Side-chain swaps in a minibinder for a VOC family protein

The target was a VOC family protein from Kordiimonadaceae, possibly a single domain of it. Its binding site had two parts: a leucine-rich helix at the N-terminus, and a patch of beta sheet with a short helix beside it.

Target sequence: MNLKIILLALAGLLTTGATQAYGADPMIDSITPVLPVDRIEPSITFFEKIGFKVTTEVPEEDHLGFAIISDGKIDLMYQTRTSIAADTDIEGGSPVLLFVTVPDIDAVAKALGDSFEIVMSRRETFYGATEIGYREPGGHIVTFAEFKAEN

Starting minibinder, 90 residues: GKPITAMQLYNVKMQVIKLLKSISPEERRDVIETADRNFEKVAQKVGEFDLIFELKLTYNEDGTPKEVILYIFDENGKLLMRSDIFDHLQ

In silico complex, binder last:
């Protein structure tokens, strides 16, 4: 068995239609956000401070057009608006809000330091969370939330 | 023709991962180590695209595998994608 033989399946020689299964199968296998930005590298810096690393890079000119970042469990994709336009006619301009549950929000805040814009100051909520909201360098909002144990 | 897009490259990468996971862990390790050792560059047509694939290993100080890097190039040798797929293969 060698790599050439394995990759022959990419030509569709070994690819077949899905086999129908009886029973209750999940309708969704996975979801990974694709966050549109003008420049990816500043957003990488934000997430690297809280344990993400770049696992996939697709060059665009002298910078990245697409990247996947991961903390070993959670993946996020970043894509430039130029790269998105090459993929689709989709207009990828609007910021999104990510709600990010964390075990220790003070550790997150310490790791991020004071280099990033806080758009929602630290607060305690009636539903038992401590929250801090940041604008990451690509313009998306990241709200970190630590939930207390149920009383 | 039309250049391959970033999302097309991502999906090609995911198919490569799927194919590598379809064989036993021992066979997969042997394929990857042999490709790395021999500097194998595999040309393969995928849809309308003529792509070149390469797998490289990096190692921890104790000699255990650290990264499995998938490179995808166009037919002229231009780098299209670099991806560490080690965690996907666990």
């Amino acid at each position: 068995m060698n790599l050439k033989i394995i990759l022959l399946a990419l030509a569709g020689l070994l690819t077949t239609g899905a086999t129908q299964a009886y029973g209750a199968d999940p309708m969704i296998d996975s979801i990974t956000p694709v966050l549109p930005v003008d420049r990816i590298e500043p957003s990488i810096t934000f997430f690297e401070k809280i344990g993400f690393k770049v696992t996939t890079e697709v060059p665009e000119e002298d910078h990245l057009g697409f990247a996947i970042i991961s903390d070993g469990k959670i993946d996020l994709m970043y894509q430039t608006r130029t790269s998105i336009a090459a993929d689709t006619d989709i207009e990828g301009g609007s910021p999104v809000l990510l709600f990010v549950t964390v075990p220790d929000i003070d550790a997150v805040a310490k790791a991020l330091g004071d280099s990033f814009e806080i758009v929602m100051s630290r607060r305690e909520t009636f539903y038992g969370a401590t929250e801090i909201g940041y604008r990451e360098p690509g313009g998306h909002i990241v709200t970190f939330a630590e939930f207390k144990a149920e009383n | 023709g039309k250049p391959i897009t970033a999302m097309q490259l991502y999906n090609v990468k995911m198919q490569v991962i799927k194919l590598l996971k379809s064989i036993s862990p021992e066979e997969r390790r042997d394929v990857i180590e042999t490709a790395d050792r021999n500097f194998e560059k595999v040309a393969q047509k995928v849809g309308e695209f003529d792509l070149i694939f390469e797998l490289k290993l990096t190692y921890n100080e104790d000699g255990t595998p650290k990264e499995v890097i998938l490179y995808i190039f166009d037919e002229n040798g231009k780098l299209l994608m670099r991806s560490d797929i080690f965690d996907h293969l666990q």

All structures and binding effects here were predicted, not measured, and may be mistaken.

In the starting model, the binder's two helices and first two strands cradled the target's N-terminal helix. The beginning of binder helix 1 rested against target F66 and D87, while binder strand 4 paired with the target's sheet through backbone hydrogen bonds. At each step, a script made swaps in the best design so far, called the reference, and the result was compared with it.

Step 1, K13M in helix 1, left computed binding about the same. Lysine had donated a hydrogen bond to target T56, whereas methionine only grazed target T56 and I68. Methionine keeps much of lysine's length without its charged tip, so the hydrogen bond itself appeared dispensable. The starting design remained the reference.

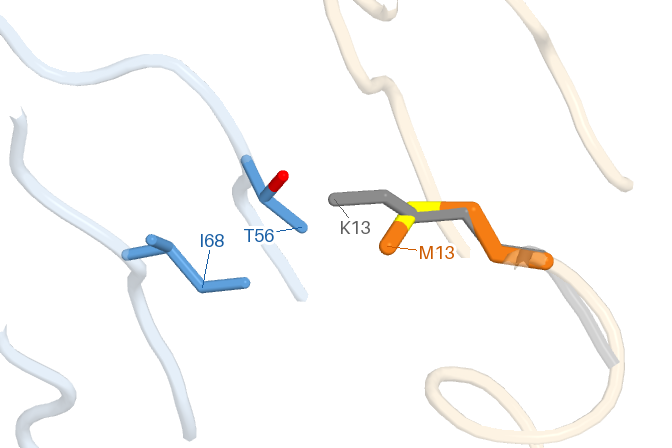
Binder swap K13M, with the old side chain in gray, the new one in orange, and target T56 and I68 in blue. The close-ups each come from a single predicted structure, whose polar contacts are dashed; the text goes by what most predictions agree on, which may be fewer bonds.

In step 2, L19A was predicted to be harmless but no help, and was set aside. This leucine, farther along helix 1, had leaned on target A9 and L10. Alanine hardly reached the target helix, while binder I23 picked up a contact with target I6, which may have offset the lost hydrophobic surface.

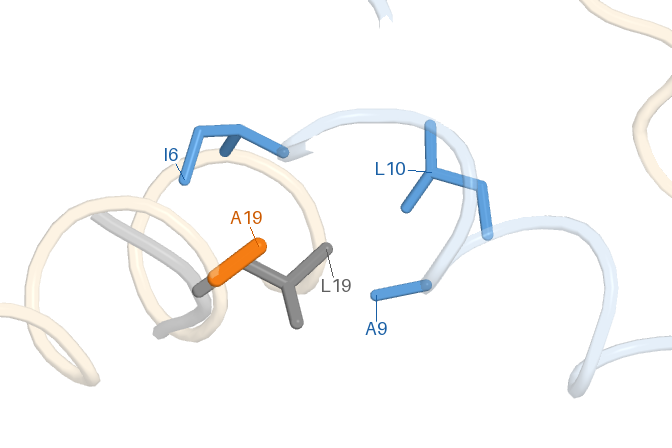
Binder swap L19A beside target I6, A9 and L10.

Step 3, A6L+Q44I, came out behind in the prediction and was dropped. Near the start of helix 1, leucine extended alanine's contact with target F66 to V58 and Q79. However, binder T5 lost its hydrogen bond and packing with target D87, and binder M7 left target F66. On strand 1, isoleucine met target L7 and L8 just as glutamine had. Crowding at position 6 was a plausible cause, though the two swaps were not tested separately.

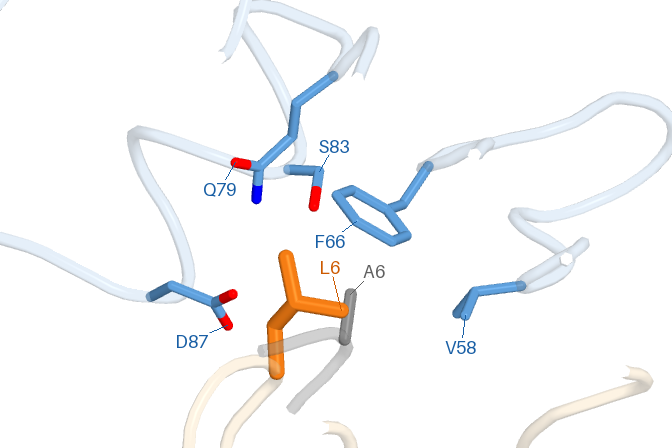
Binder swap A6L among target V58, F66, Q79, S83 and D87.

L19F, in step 4, was expected to leave affinity roughly unchanged. The aromatic ring kept leucine's contacts with target A9 and L10 and reached L13 as well. Elsewhere, a hydrogen bond to target D87 passed from binder T5 to the backbone of binder A6. Covering more of the target helix brought no net benefit, and the reference stayed.

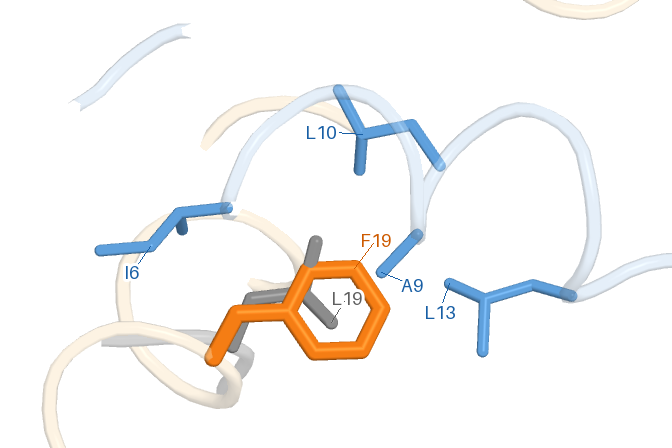
Binder swap L19F with target I6, A9, L10 and L13.

With Q8K in step 5, computed binding went up, and this design became the reference. Both glutamine and lysine at this helix 1 position only brushed target D87. Binder T5 gained a contact with target A86 and binder V46 with target L14, while binder Y10 and L20 lost theirs with target F66 and I6, respectively. A positive charge near the target's aspartate may have been favorable, but the contacts did not clearly explain the gain.

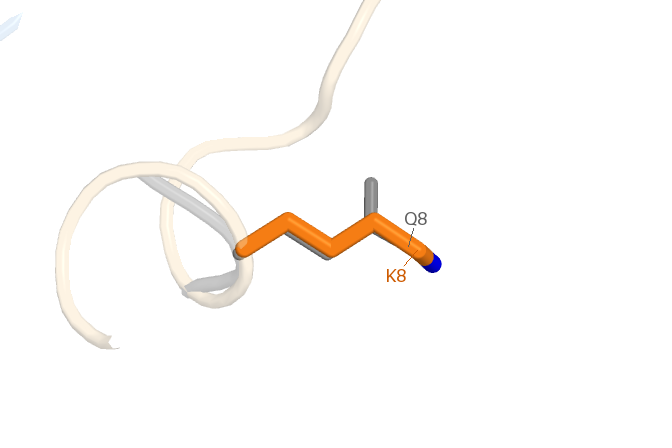
Binder swap Q8K, with no target residue near enough to be drawn.

Step 6 tried A6M, which was predicted to impair binding and was not kept. Where alanine had touched target F66, methionine also reached V58 and D87, and its backbone formed a hydrogen bond to D87. In exchange, binder T5 and M7 lost their own hydrogen bonds to that aspartate. As with leucine, a larger side chain seemed to gain contacts at its neighbors' expense.

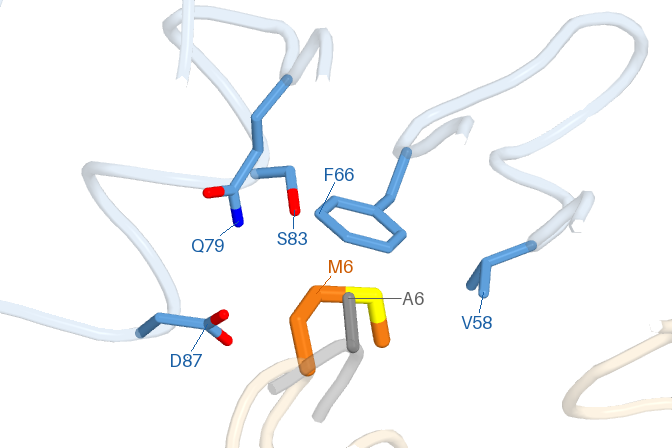
Binder swap A6M surrounded by target V58, F66, Q79, S83 and D87.

In step 7, A6G+K45V was expected to reduce affinity sharply, so the reference held. Glycine gave up alanine's snug contact with target F66, and binder M7 lost its packing and backbone hydrogen bond with target D87. A new salt bridge from binder K8 to that aspartate did not compensate. Position 45, on strand 1, only skimmed target L10 and A11 with either side chain. Glycine removes a methyl group and tends to loosen helices, making it the likelier cause, although K45V could have contributed.

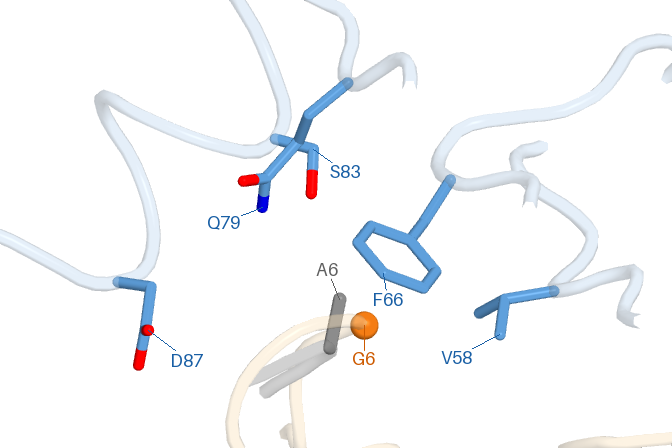
Binder swap A6G facing target V58, F66, Q79, S83 and D87.

Step 8, E48D+M81L, came out level in the prediction and was not adopted. Binder position 48 lay in a loop, where neither acidic residue held a lasting contact with the target. On strand 4, leucine covered target T56 and V58 as methionine had, suggesting that either medium-sized hydrophobic side chain suited this part of the sheet.

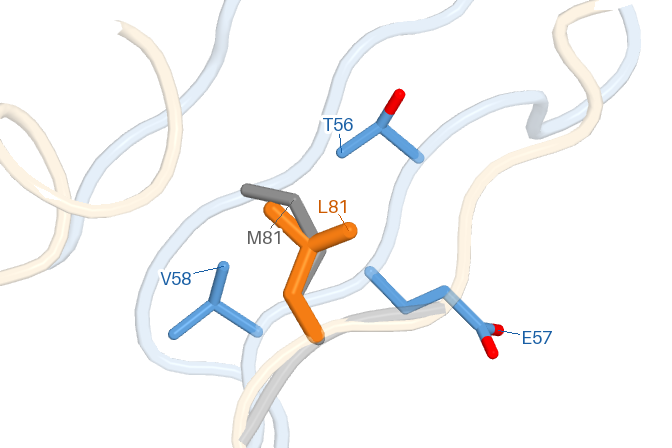
Binder swap M81L against target T56, E57 and V58.

Computed binding hardly moved with Q15A in step 9, and the reference stood. Glutamine, in the middle of helix 1, had rested on target L13, and alanine met neighboring L14 instead. Leucine side chains offer an amide no hydrogen bond, which may be why a methyl group served equally well.

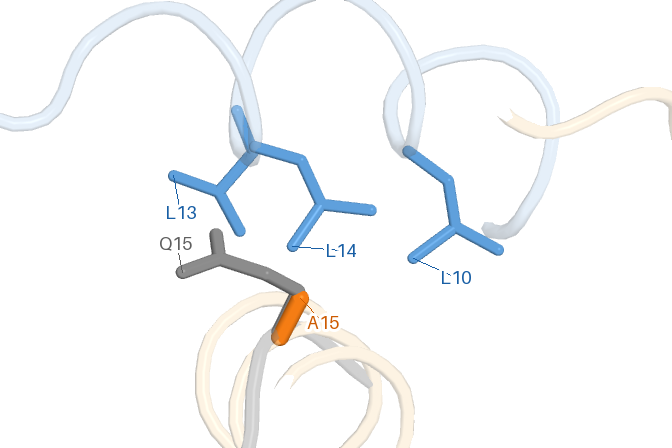
Binder swap Q15A near target L10, L13 and L14.

V46I, in step 10, was predicted to be neutral and was left behind. Both branched side chains at this strand 1 position lay against target L10 and L14. Binder L20 regained its contact with target I6, but isoleucine's extra carbon found no new partner.

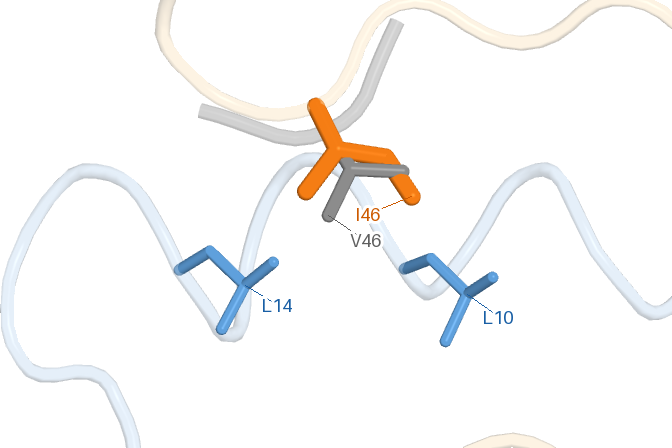
Binder swap V46I alongside target L10 and L14.

Step 11 combined K45R+L80E, with no appreciable change in expected affinity or any change of reference. Arginine preserved the positive charge on strand 1 and only just reached target A11. On strand 4, glutamate stayed at the fringe of target E57, V58 and P59, as leucine had. Such loose contact probably explained why even a new negative charge mattered little.

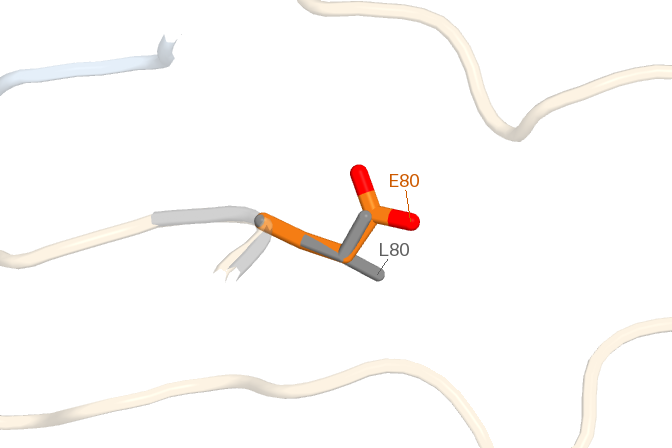
Binder swap L80E, with no target residue within drawing distance.

In step 12, L19Y+Q44W was predicted to improve binding, and both swaps joined Q8K in the new reference. Tyrosine kept the contacts that leucine had by then with target I6, A9 and L10, and added L13. On strand 1, glutamine had lain against target L7 and L8, whereas tryptophan settled farther along, on L10 and L14. Binder E40 also gained a hydrogen bond to the backbone of target L3, and binder Q15 shifted from target L13 to L14. Broad aromatic rings could plausibly bury more of this greasy helix, but the credit belonged to the pair.

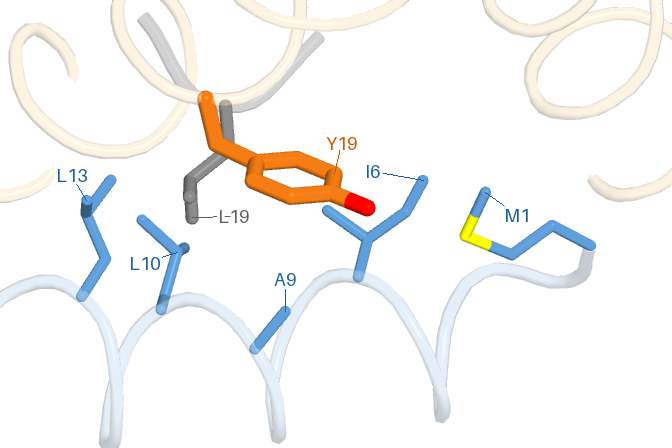
Binder swap L19Y with target M1, I6, A9, L10 and L13.

Step 13, Q15N+D87I, made little difference to modelled binding and was not carried forward. The shorter asparagine lost glutamine's contact with target L14 and only grazed L10. The binder's own D87, a loop residue unrelated to target D87, scarcely reached target G72, and isoleucine did the same. Neither position seemed to bear much load.

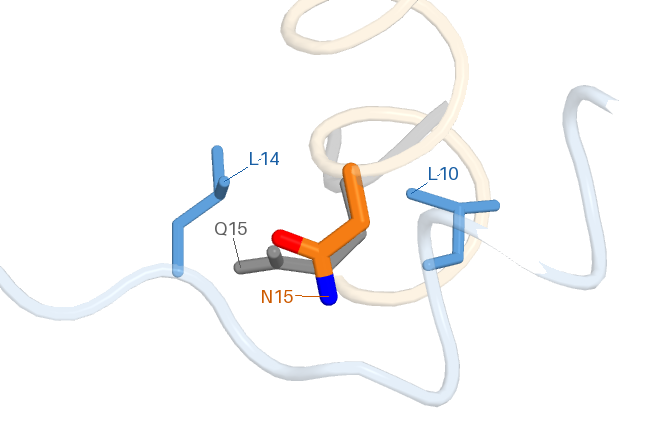
Binder swap Q15N near target L10 and L14.

L55F, in step 14, roughly tied with the reference in the prediction, so leucine stayed. Either side chain on strand 2 pressed against target L3. The spot apparently had room for a ring, but the added bulk engaged nothing new.

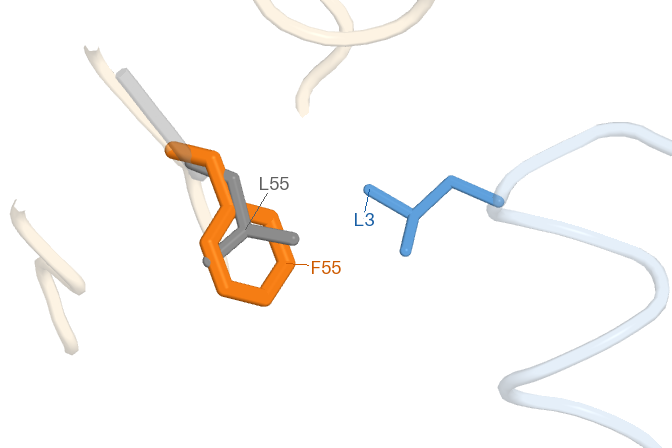
Binder swap L55F next to target L3.

Computed binding went down with K13A in step 15, and lysine was retained. Alanine lost the hydrogen bond to target T56 and had no stable target contact at all, while binder T5 slipped away from target A86. Methionine had lost the same bond without penalty, albeit in an earlier reference. Together, the two results suggested that a long side chain mattered more here than the charge or the bond.

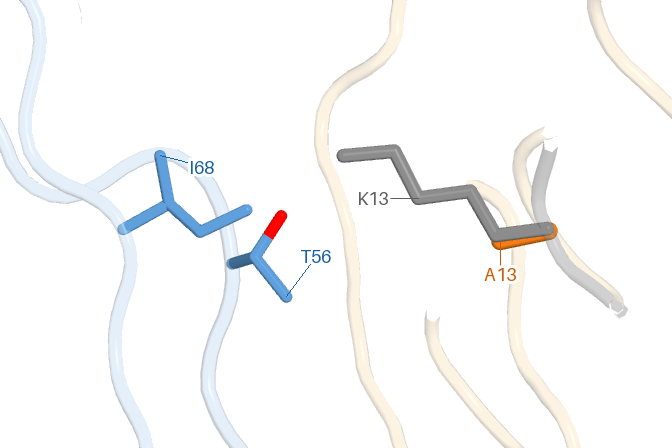
Binder swap K13A opposite target T56 and I68.

Step 16, D84K, was predicted to be harmless, without enough benefit to replace the reference. The backbone hydrogen bond from this strand 4 position to target T55 survived, and lysine added packing against that threonine. Elsewhere, binder E40 lost its bond to target L3, and binder W44 its contact with target L10. Strand pairing relies on main-chain atoms, which probably let it tolerate the charge reversal.

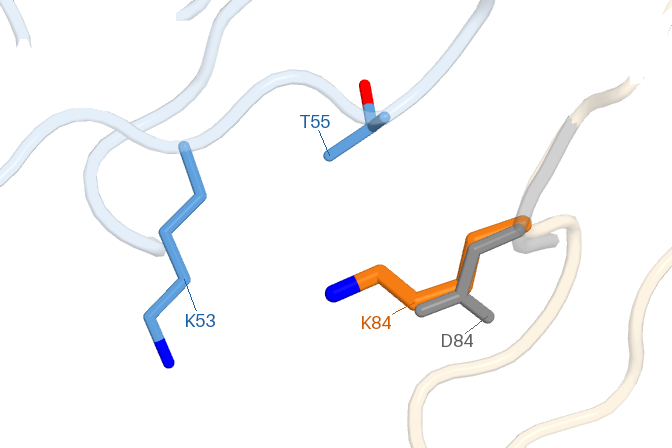
Binder swap D84K beside target K53 and T55.

In step 17, W44V left expected affinity about where it was, and tryptophan remained. Valine touched target L7 in place of L10 and L14. Binder V16, L20 and V31 recovered contacts with target L7, I6 and N2, respectively, while the binder's E40 hydrogen bond disappeared. The large ring therefore seemed unnecessary with binder Y19 present. This hinted at a role for the tyrosine in step 12, though L19Y was never tried alone and valine might also have been better than glutamine.

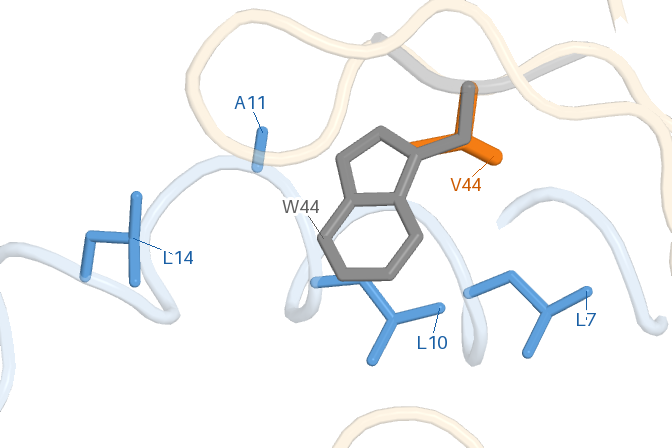
Binder swap W44V along target L7, L10, A11 and L14.

The best design overall was the step 12 reference, carrying Q8K+L19Y+Q44W. It came out far ahead of the start in the prediction, and its interface was modelled with confidence.

Final sequence: GKPITAMKLYNVKMQVIKYLKSISPEERRDVIETADRNFEKVAWKVGEFDLIFELKLTYNEDGTPKEVILYIFDENGKLLMRSDIFDHLQ

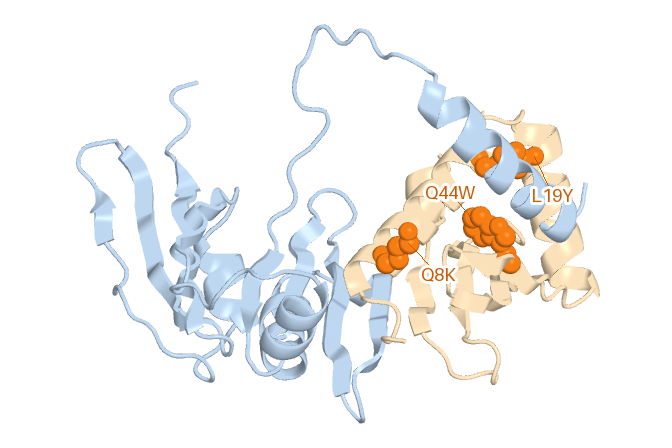
The whole final complex, with the target in pale blue, the binder in pale orange, and side chains that differ from the start as orange spheres.

Against the target's N-terminal helix, the predictions favored a broad hydrophobic cradle, built from binder V16, Y19, V31, A35, V42, W44, F53 and L55. Tyrosine at 19 with either tryptophan or valine at 44 did best. Extra bulk alone, as in L19F, V46I or L55F, brought no computed gain.

Around target F66 and D87, they favored binder T5, A6 and M7 with their packing and hydrogen bonds intact, and lysine nearby at position 8. On the target's sheet, binder Y10 covered I68 and M77, and binder R82 and D84 supplied the backbone pairing. Here the models preferred a long side chain at binder position 13 and accepted either methionine or leucine at 81. The changes they argued against were trimming position 13 to alanine and moving position 6 away from alanine, since every design with a larger or smaller residue there was predicted to bind less well.